The target is the bacterial hydroxyphenylacetyl-CoA thioesterase PaaI: MTDPHAPDDALATAAGDALYARDRTAHHLGIRLDAIAPGYARMSLTVQEWMLQGHDMCHGGIMFALADTAMAFASNSRGTSHVALNANIDFLRPAFAGETLVAEAREGNRTRRTGMYDVSIVNAAGETVCHFRGRTYGTGAPVIRDETT

The starting binder is a nanobody of 124 residues: QVQLQESGGGLVQPGGSLRLSCAASGRTDSFDWMGWFRQAPGKGREFVASIWGDGSVIDYTDSVKGRFTISRDNAKNTMYLQMNNLKPEDTATYYCARRPSRYDVSGGIPEPHWGQGTQVTVSS

This is the structural model for those sequences.
Amino acid sequence: MTDPHAPDDALATAAGDALYARDRTAHHLGIRLDAIAPGYARMSLTVQEWMLQGHDMCHGGIMFALADTAMAFASNSRGTSHVALNANIDFLRPAFAGETLVAEAREGNRTRRTGMYDVSIVNAAGETVCHFRGRTYGTGAPVIRDETT
Amino acid sequence: QVQLQESGGGLVQPGGSLRLSCAASGRTDSFDWMGWFRQAPGKGREFVASIWGDGSVIDYTDSVKGRFTISRDNAKNTMYLQMNNLKPEDTATYYCARRPSRYDVSGGIPEPHWGQGTQVTVSS
Repeated sequence: MTDPHAPDDALATAAGDALYARDRTAHHLGIRLDAIAPGYARMSLTVQEWMLQGHDMCHGGIMFALADTAMAFASNSRGTSHVALNANIDFLRPAFAGETLVAEAREGNRTRRTGMYDVSIVNAAGETVCHFRGRTYGTGAPVIRDETT
Repeated sequence: QVQLQESGGGLVQPGGSLRLSCAASGRTDSFDWMGWFRQAPGKGREFVASIWGDGSVIDYTDSVKGRFTISRDNAKNTMYLQMNNLKPEDTATYYCARRPSRYDVSGGIPEPHWGQGTQVTVSS
């Protein structure tokens, strides 16, 4: 039996890099992939002025996109493609322009076809801004596509 | 279970420097969030600086930017705060905090663990 973590960690990194290279929404929003491991991803976003809603706080939809992206990377970290099936978010604290928000997604349960993920979005002071829970569905396709080199 | 111990506080003159350390014992995770807070007499605890595991996200409160540098040595499970050009308003008890990156999937919002504090006094 080989080191049970080394191949899984390498696969998670490769899957994360492949998925991130294709994620146009993450790049447009400025979402960064900070860490990935089997069933885990950490993503960050700095709140920009255009992301503010009418009460001068970060729009809930932006925070949802950050959390959803973190779930996408955590669920795809094992090399098999997963897509969102449902999600729920609680908005616990406001966030403001200039703040860097960090989402941590952790796998709670995974069957052959489904996964469940908890995502916390955290501000600079370590306070939870949002809590997100979602489910994913496995498509059966690989995350890492056939390479030419 | 994880315990945090601050050190490196003391009395310095304005313009001086100190380096605070926060040693974590017990089981730790290199993905953790860690931070420094301070509390001056008669005031609430305020955020100073924070760092995520590998240093991918580092934040400072505005009043310390350019003067304080947070860093982390994961091999030693120790976080540092280098404080340069200290001012009288930096006088406070400094606390380190750690938010575990792991938590039970059955629920709960994780809360930081706190150290005991170390005193920094900036006085002419």

The site is a face of β-strands bordered by a loop, target Ala124 to Thr128. The nanobody surrounds the loop's small residues with Trp33, Phe37 and Phe47, and hydrogen-bonds to its backbone through Trp33, Ser50 and Arg99. On the strands, binder Trp52 lies against target Arg42, Val102 and Val122.

Residues belong to the binder unless marked as the target's, and numbering is sequential along each chain rather than by an antibody scheme. All structures and binding outcomes here are computed, not measured. Each round starts from the best design so far, the incumbent.

Round 1 combines Phe31Tyr in CDR1 with Pro112Phe in CDR3. Compared with the starting design, this binder shows a predicted gain in affinity. Tyr31 keeps the contact with target Tyr40 but gives up target Ala35, while Phe112 reaches target Gly126, where proline had no steady partner. Glycine leaves its backbone open to a flat ring, which may explain the gain, though neither change is tested alone. Both are carried forward.

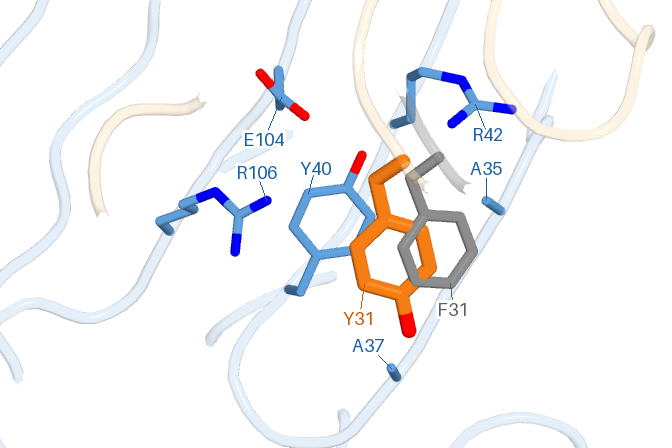
Phe31Tyr, with the old side chain in gray, the new in orange, and target residues including Ala35 and Tyr40 in blue. Dashes in these pictures mark polar contacts in a single prediction; the text follows the consensus of the predictions, so the two can differ.

Round 2 makes Tyr103Phe in CDR3, and the model suggests that recognition is essentially unaffected. Without its hydroxyl, the ring no longer rests on target Arg106, while Tyr31 picks up target Ala35. These shifts may offset each other or simply matter little. The incumbent stays.

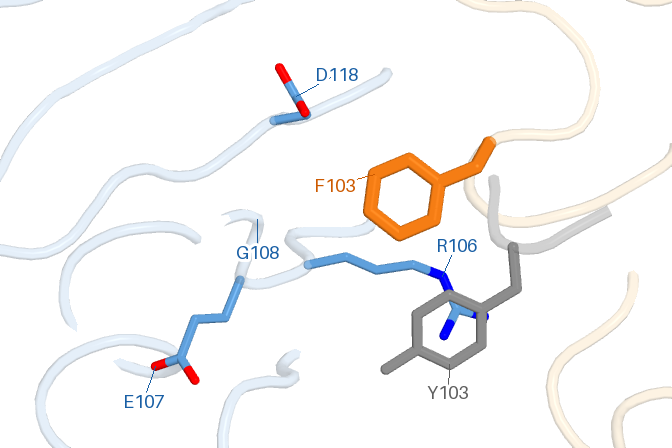
Tyr103Phe near target Arg106 and Asp118.

With Tyr31Leu and the CDR2 change Ser50Phe in round 3, predicted binding gets much worse. The variant cannot be placed reliably on the target, so we can reason only from the old contacts. Tyr31 lay against target Tyr40, and Ser50 hydrogen-bonded to the backbone of target Ala124. A phenylalanine side chain cannot make that bond and needs far more room, but this pair alone cannot assign the blame.

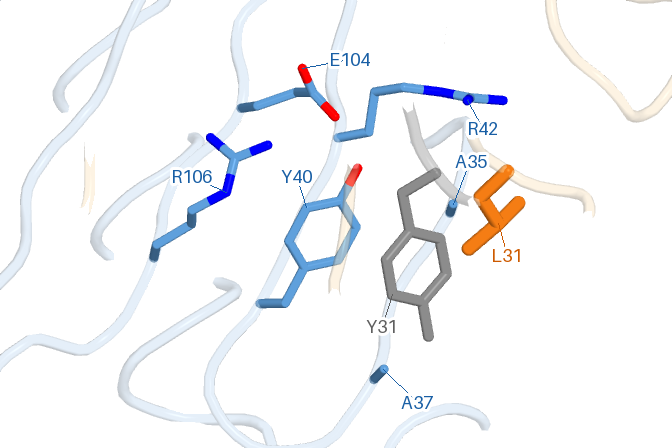
Tyr31Leu near target Ala35, Tyr40 and Arg42.

In round 4, the computed affinity of the Asp59Phe variant comes out far behind the incumbent's. Asp59, in CDR2, sits against target Ala124, and with phenylalanine no convincing complex forms. A hydrophobic ring beside an alanine sounds reasonable, but it may be too bulky for this spot.

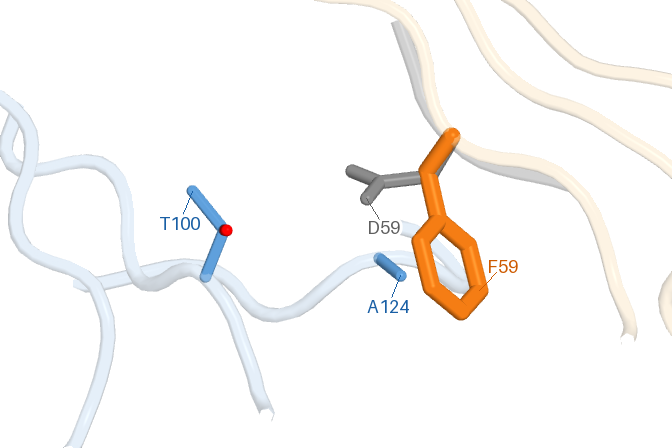
Asp59Phe, overlaid on the earlier pose, with target Thr100 and Ala124.

The round 5 variant, Arg102Lys in CDR3, is expected to bind about as strongly as the incumbent. Arg102 touches target Asp118 but also lies near the like charge of target Arg133. Lysine keeps the positive charge and holds no steady contact, while Tyr103 gains one with target His131. Arginine's contact appears dispensable, but the change is not kept.

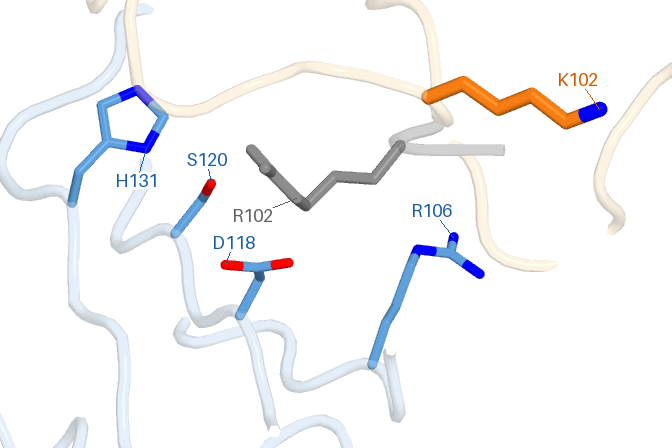
Arg102Lys near target Arg106, Asp118 and His131.

Round 6 tries Tyr31Leu alone, and the binder shows no real change in predicted affinity. Leucine still lies against target Tyr40, and its backbone hydrogen-bonds to target Arg42, so position 31 need not be aromatic. This points to Ser50Phe as the likely cause of the loss in round 3. The incumbent keeps Tyr31.

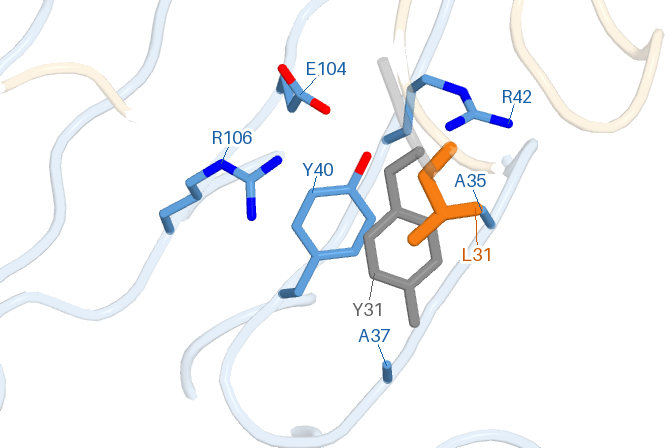
Tyr31Leu with target Tyr40 and Arg42 among its neighbours.

Round 7 pairs Trp33Val in CDR1 with Pro110Tyr in CDR3, and the model suggests that they severely hinder recognition. No dependable binding arrangement emerges. Trp33 covered target Ala125 and Gly126 and hydrogen-bonded to the backbone of target Ala124, whereas Pro110 only grazed target Thr128. Valine has neither the indole's breadth nor its NH, making it the likelier culprit, although the added tyrosine could also interfere.

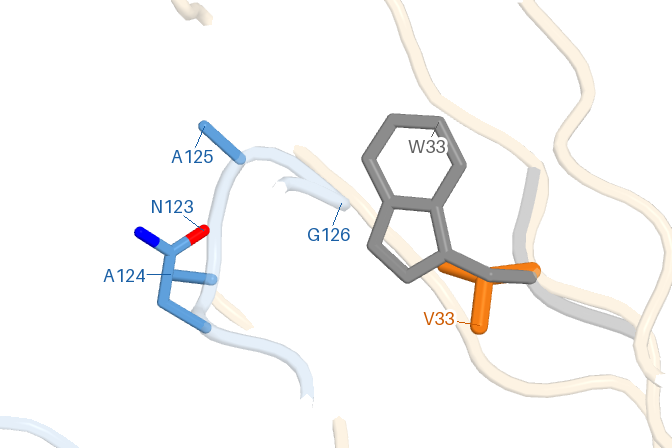
Trp33Val, overlaid on the earlier pose, beside target Asn123 to Gly126.

When it comes to Arg102Tyr with Phe112Trp, in round 8, modelled binding gets far worse. The old residues touched target Asp118 and Gly126, respectively, and the new ones cannot be located with confidence. Either ring system might crowd the interface, and the contacts do not tell us which.

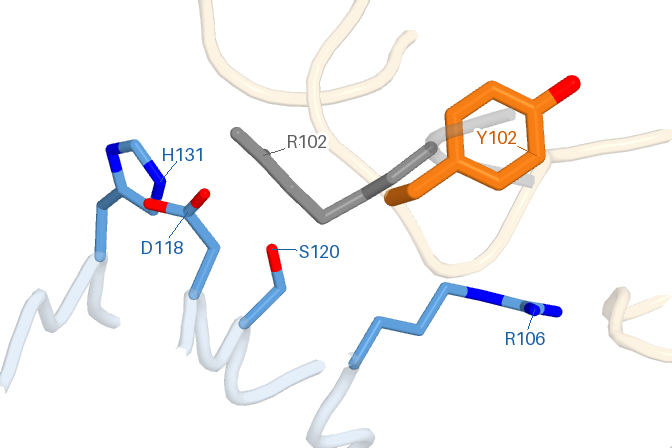
Arg102Tyr, overlaid on the earlier pose, with target Arg106, Asp118 and His131.

Round 9 brings Tyr31Phe and, in CDR2, Ser56Trp. Predicted affinity falls far behind the incumbent's, with no reliable docking. Phe31 was already accommodated in the starting design, so suspicion falls on Trp56. It replaces a small residue that fitted against target Asp34 and hydrogen-bonded to target Arg42.

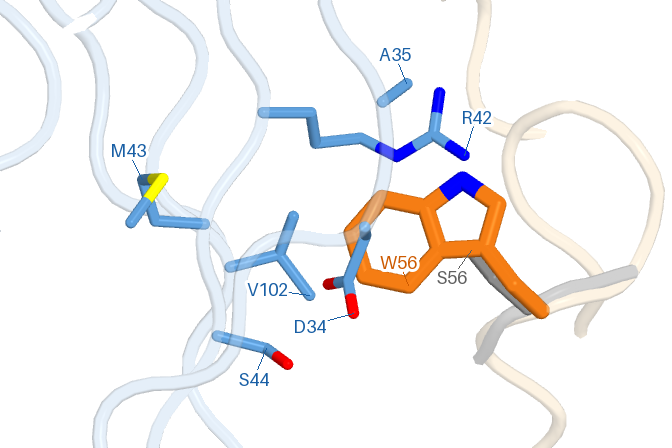
Ser56Trp, overlaid on the earlier pose, with target Asp34, Arg42 and Ser44.

The round 10 variant, Ser56Asn with Asp59Ile, is predicted to bind much less strongly than the incumbent. Asn56 trades the hydrogen bond to target Arg42 for one to the backbone of target Asp34. Ile59 keeps target Ala124 and adds target Thr100, while Val57 moves from target Val102 to target Asp34. New contacts need not mean improvement: CDR2 may be giving up better ones to make them.

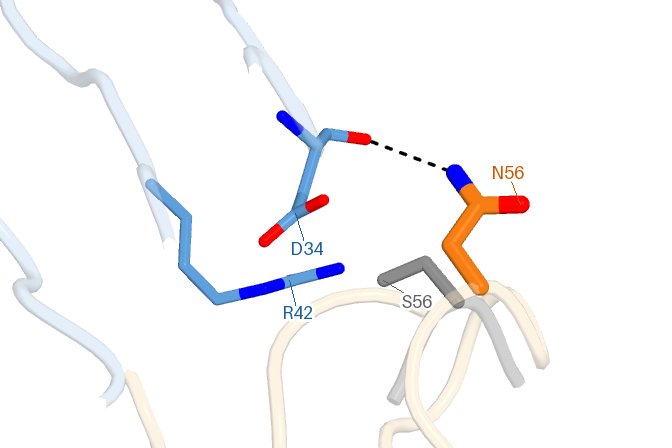
Ser56Asn beside target Asp34 and Arg42.

Round 11 makes two CDR3 changes, Arg99Val and Ser101Thr, and the binder shows a large loss of computed affinity. Its position on the target becomes uncertain. Arg99 lay along target Val122 and hydrogen-bonded to target Thr128 and the backbone of target Gly126, while Ser101 merely brushed target Arg106. Short, nonpolar valine cannot reproduce those bonds, which plausibly accounts for much of the loss.

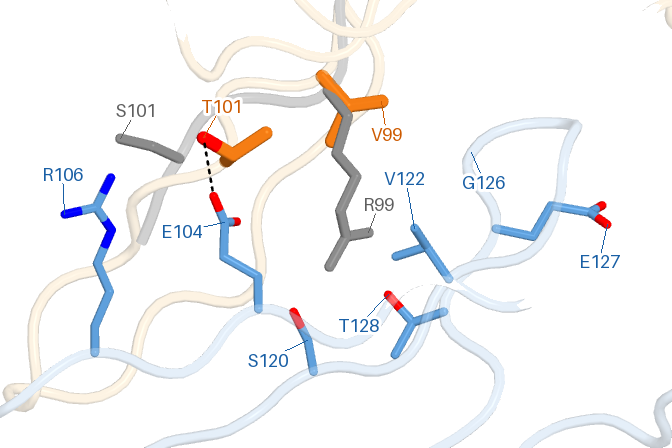
Arg99Val and Ser101Thr with target Arg106, Val122, Gly126 and Thr128.

For round 12, the model suggests that Asp54Glu in CDR2 has little effect on recognition. The longer side chain loses the salt bridge to target Arg42 and finds no steady replacement. A salt bridge can contribute little when water competes for both charges, which may be the case here. The incumbent stands.

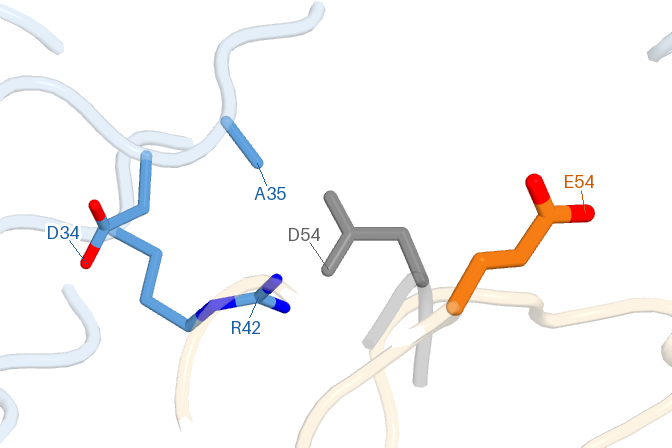
Asp54Glu near target Asp34, Ala35 and Arg42.

With Arg99Glu alone in round 13, predicted binding gets far worse, and no trustworthy complex is found. This time the loss belongs to position 99. Glutamate is shorter, reverses the charge and cannot donate a hydrogen bond to a backbone carbonyl, so it probably forfeits arginine's hold on target Gly126 and Thr128.

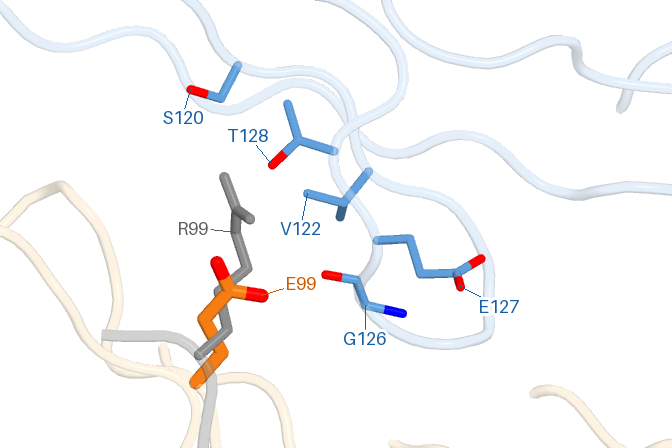
Arg99Glu near target Val122, Gly126, Glu127 and Thr128.

In round 14, the modelled affinity of the Asp54Ser variant comes out even with the incumbent's. A hydrogen bond to target Arg42 replaces the salt bridge. Together with round 12, this suggests that position 54 needs neither the bridge nor a negative charge. Asp54 remains in place.

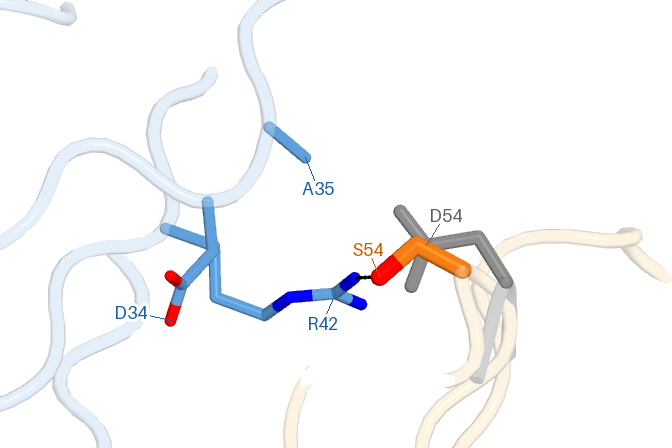
Asp54Ser near target Asp34, Ala35 and Arg42.

The round 15 variant, Tyr31Glu with Phe112Trp, is expected to bind far less strongly than the incumbent. It has no well-defined bound position. Glutamate puts a charge where an uncharged ring met target Tyr40, and tryptophan enlarges the ring that met target Gly126. Trp112 also appeared in round 8, which makes it suspect, but neither round isolates it.

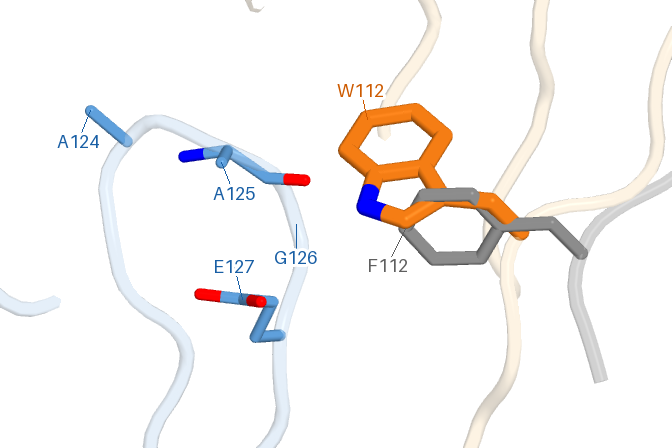
Phe112Trp, overlaid on the earlier pose, beside target Ala124 to Glu127.

Round 16 makes Arg102Leu, and the binder shows a predicted gain in affinity over the incumbent. Arginine touched target Asp118, close to target Arg133. Leucine instead settles against target Glu104 and Arg106, and its backbone hydrogen-bonds to that glutamate. Tyr31 also gains target Ala35, and Tyr103 gains target Tyr40. Since lysine brought no gain, a reasonable inference is that a compact, uncharged side chain eases repulsion and lets CDR3 seat better. This becomes the incumbent.

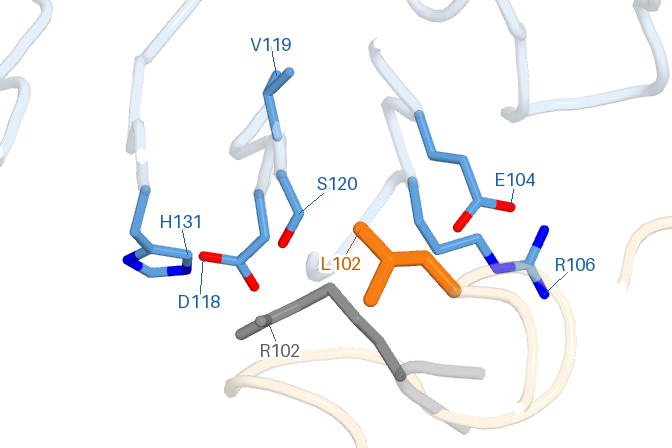
Arg102Leu near target Glu104, Arg106 and Asp118.

In round 17, the model suggests that Ser106Glu in CDR3 leaves recognition about where it was. Serine only skims target Arg106, and glutamate forms no lasting contact despite its complementary charge. Tyr103 adds a contact with target Ala37 to no evident benefit, and the change is dropped.

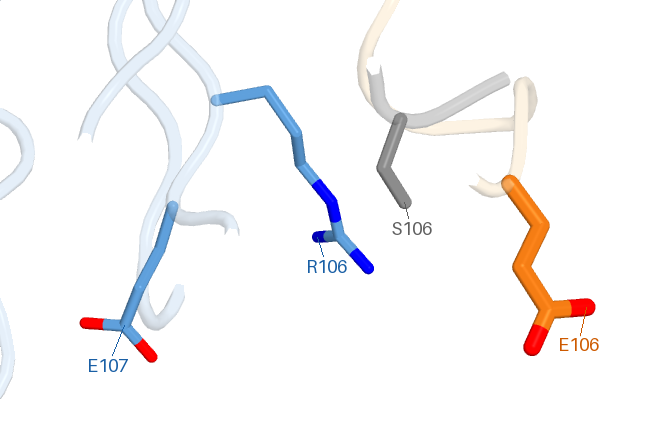
Binder Ser106Glu near target Arg106 and Glu107.

With Arg99Tyr and Ser101Ile in round 18, computed binding gets much worse, and the variant cannot be docked with confidence. Ser101 had only glancing contact with target Tyr40 and Glu104, so the loss of Arg99 is again the likelier cause. A rigid phenol probably cannot match arginine's hydrogen bonds to the target loop.

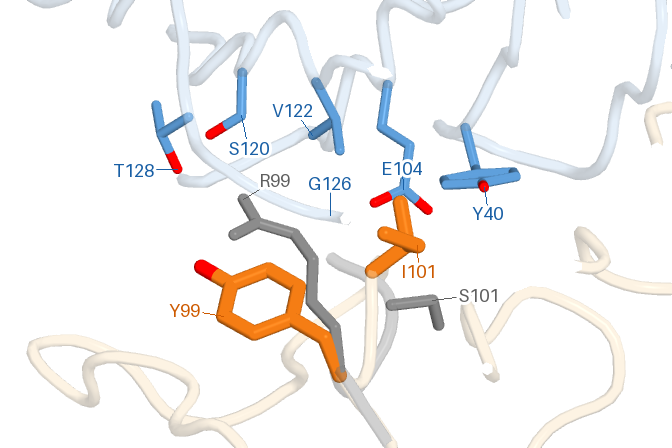
Arg99Tyr and Ser101Ile, overlaid on the earlier pose, with target Glu104, Val122, Gly126 and Thr128.

The best design comes from round 16. It carries Phe31Tyr, Arg102Leu and Pro112Phe, has a confidently modelled interface, and is predicted to bind far better than the start: QVQLQESGGGLVQPGGSLRLSCAASGRTDSYDWMGWFRQAPGKGREFVASIWGDGSVIDYTDSVKGRFTISRDNAKNTMYLQMNNLKPEDTATYYCARRPSLYDVSGGIPEFHWGQGTQVTVSS

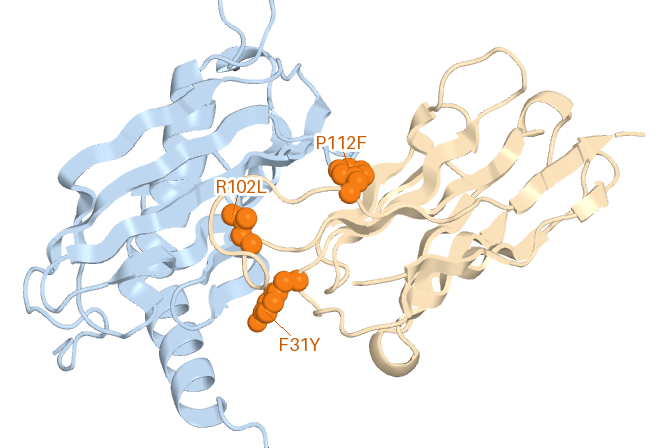
The final complex, with the target in pale blue, the binder in pale orange, and side chains that differ from the start as orange spheres.

The predictions favor a binder that grips the backbone of the target loop. That means arginine at 99, tryptophan at 33 and a small hydrogen-bonding residue at 50, with Phe37, Phe47 and Phe112 covering the loop's alanines and glycine. On the strands, the favored design keeps Trp52 across target Arg42, Val102, Glu104 and Val122, a small polar Ser56 beside target Arg42, and leucine rather than a positive charge at 102.

Position 31 accepts tyrosine or leucine against target Tyr40, and positions 54, 103 and 106 tolerate the changes tried without benefit. The predictions argue against replacing Arg99 or putting a bulky hydrophobic residue at 59. Less directly, because the evidence comes from paired changes, they also argue against shrinking Trp33, placing large rings at 50 or 56, and enlarging Phe112 to tryptophan.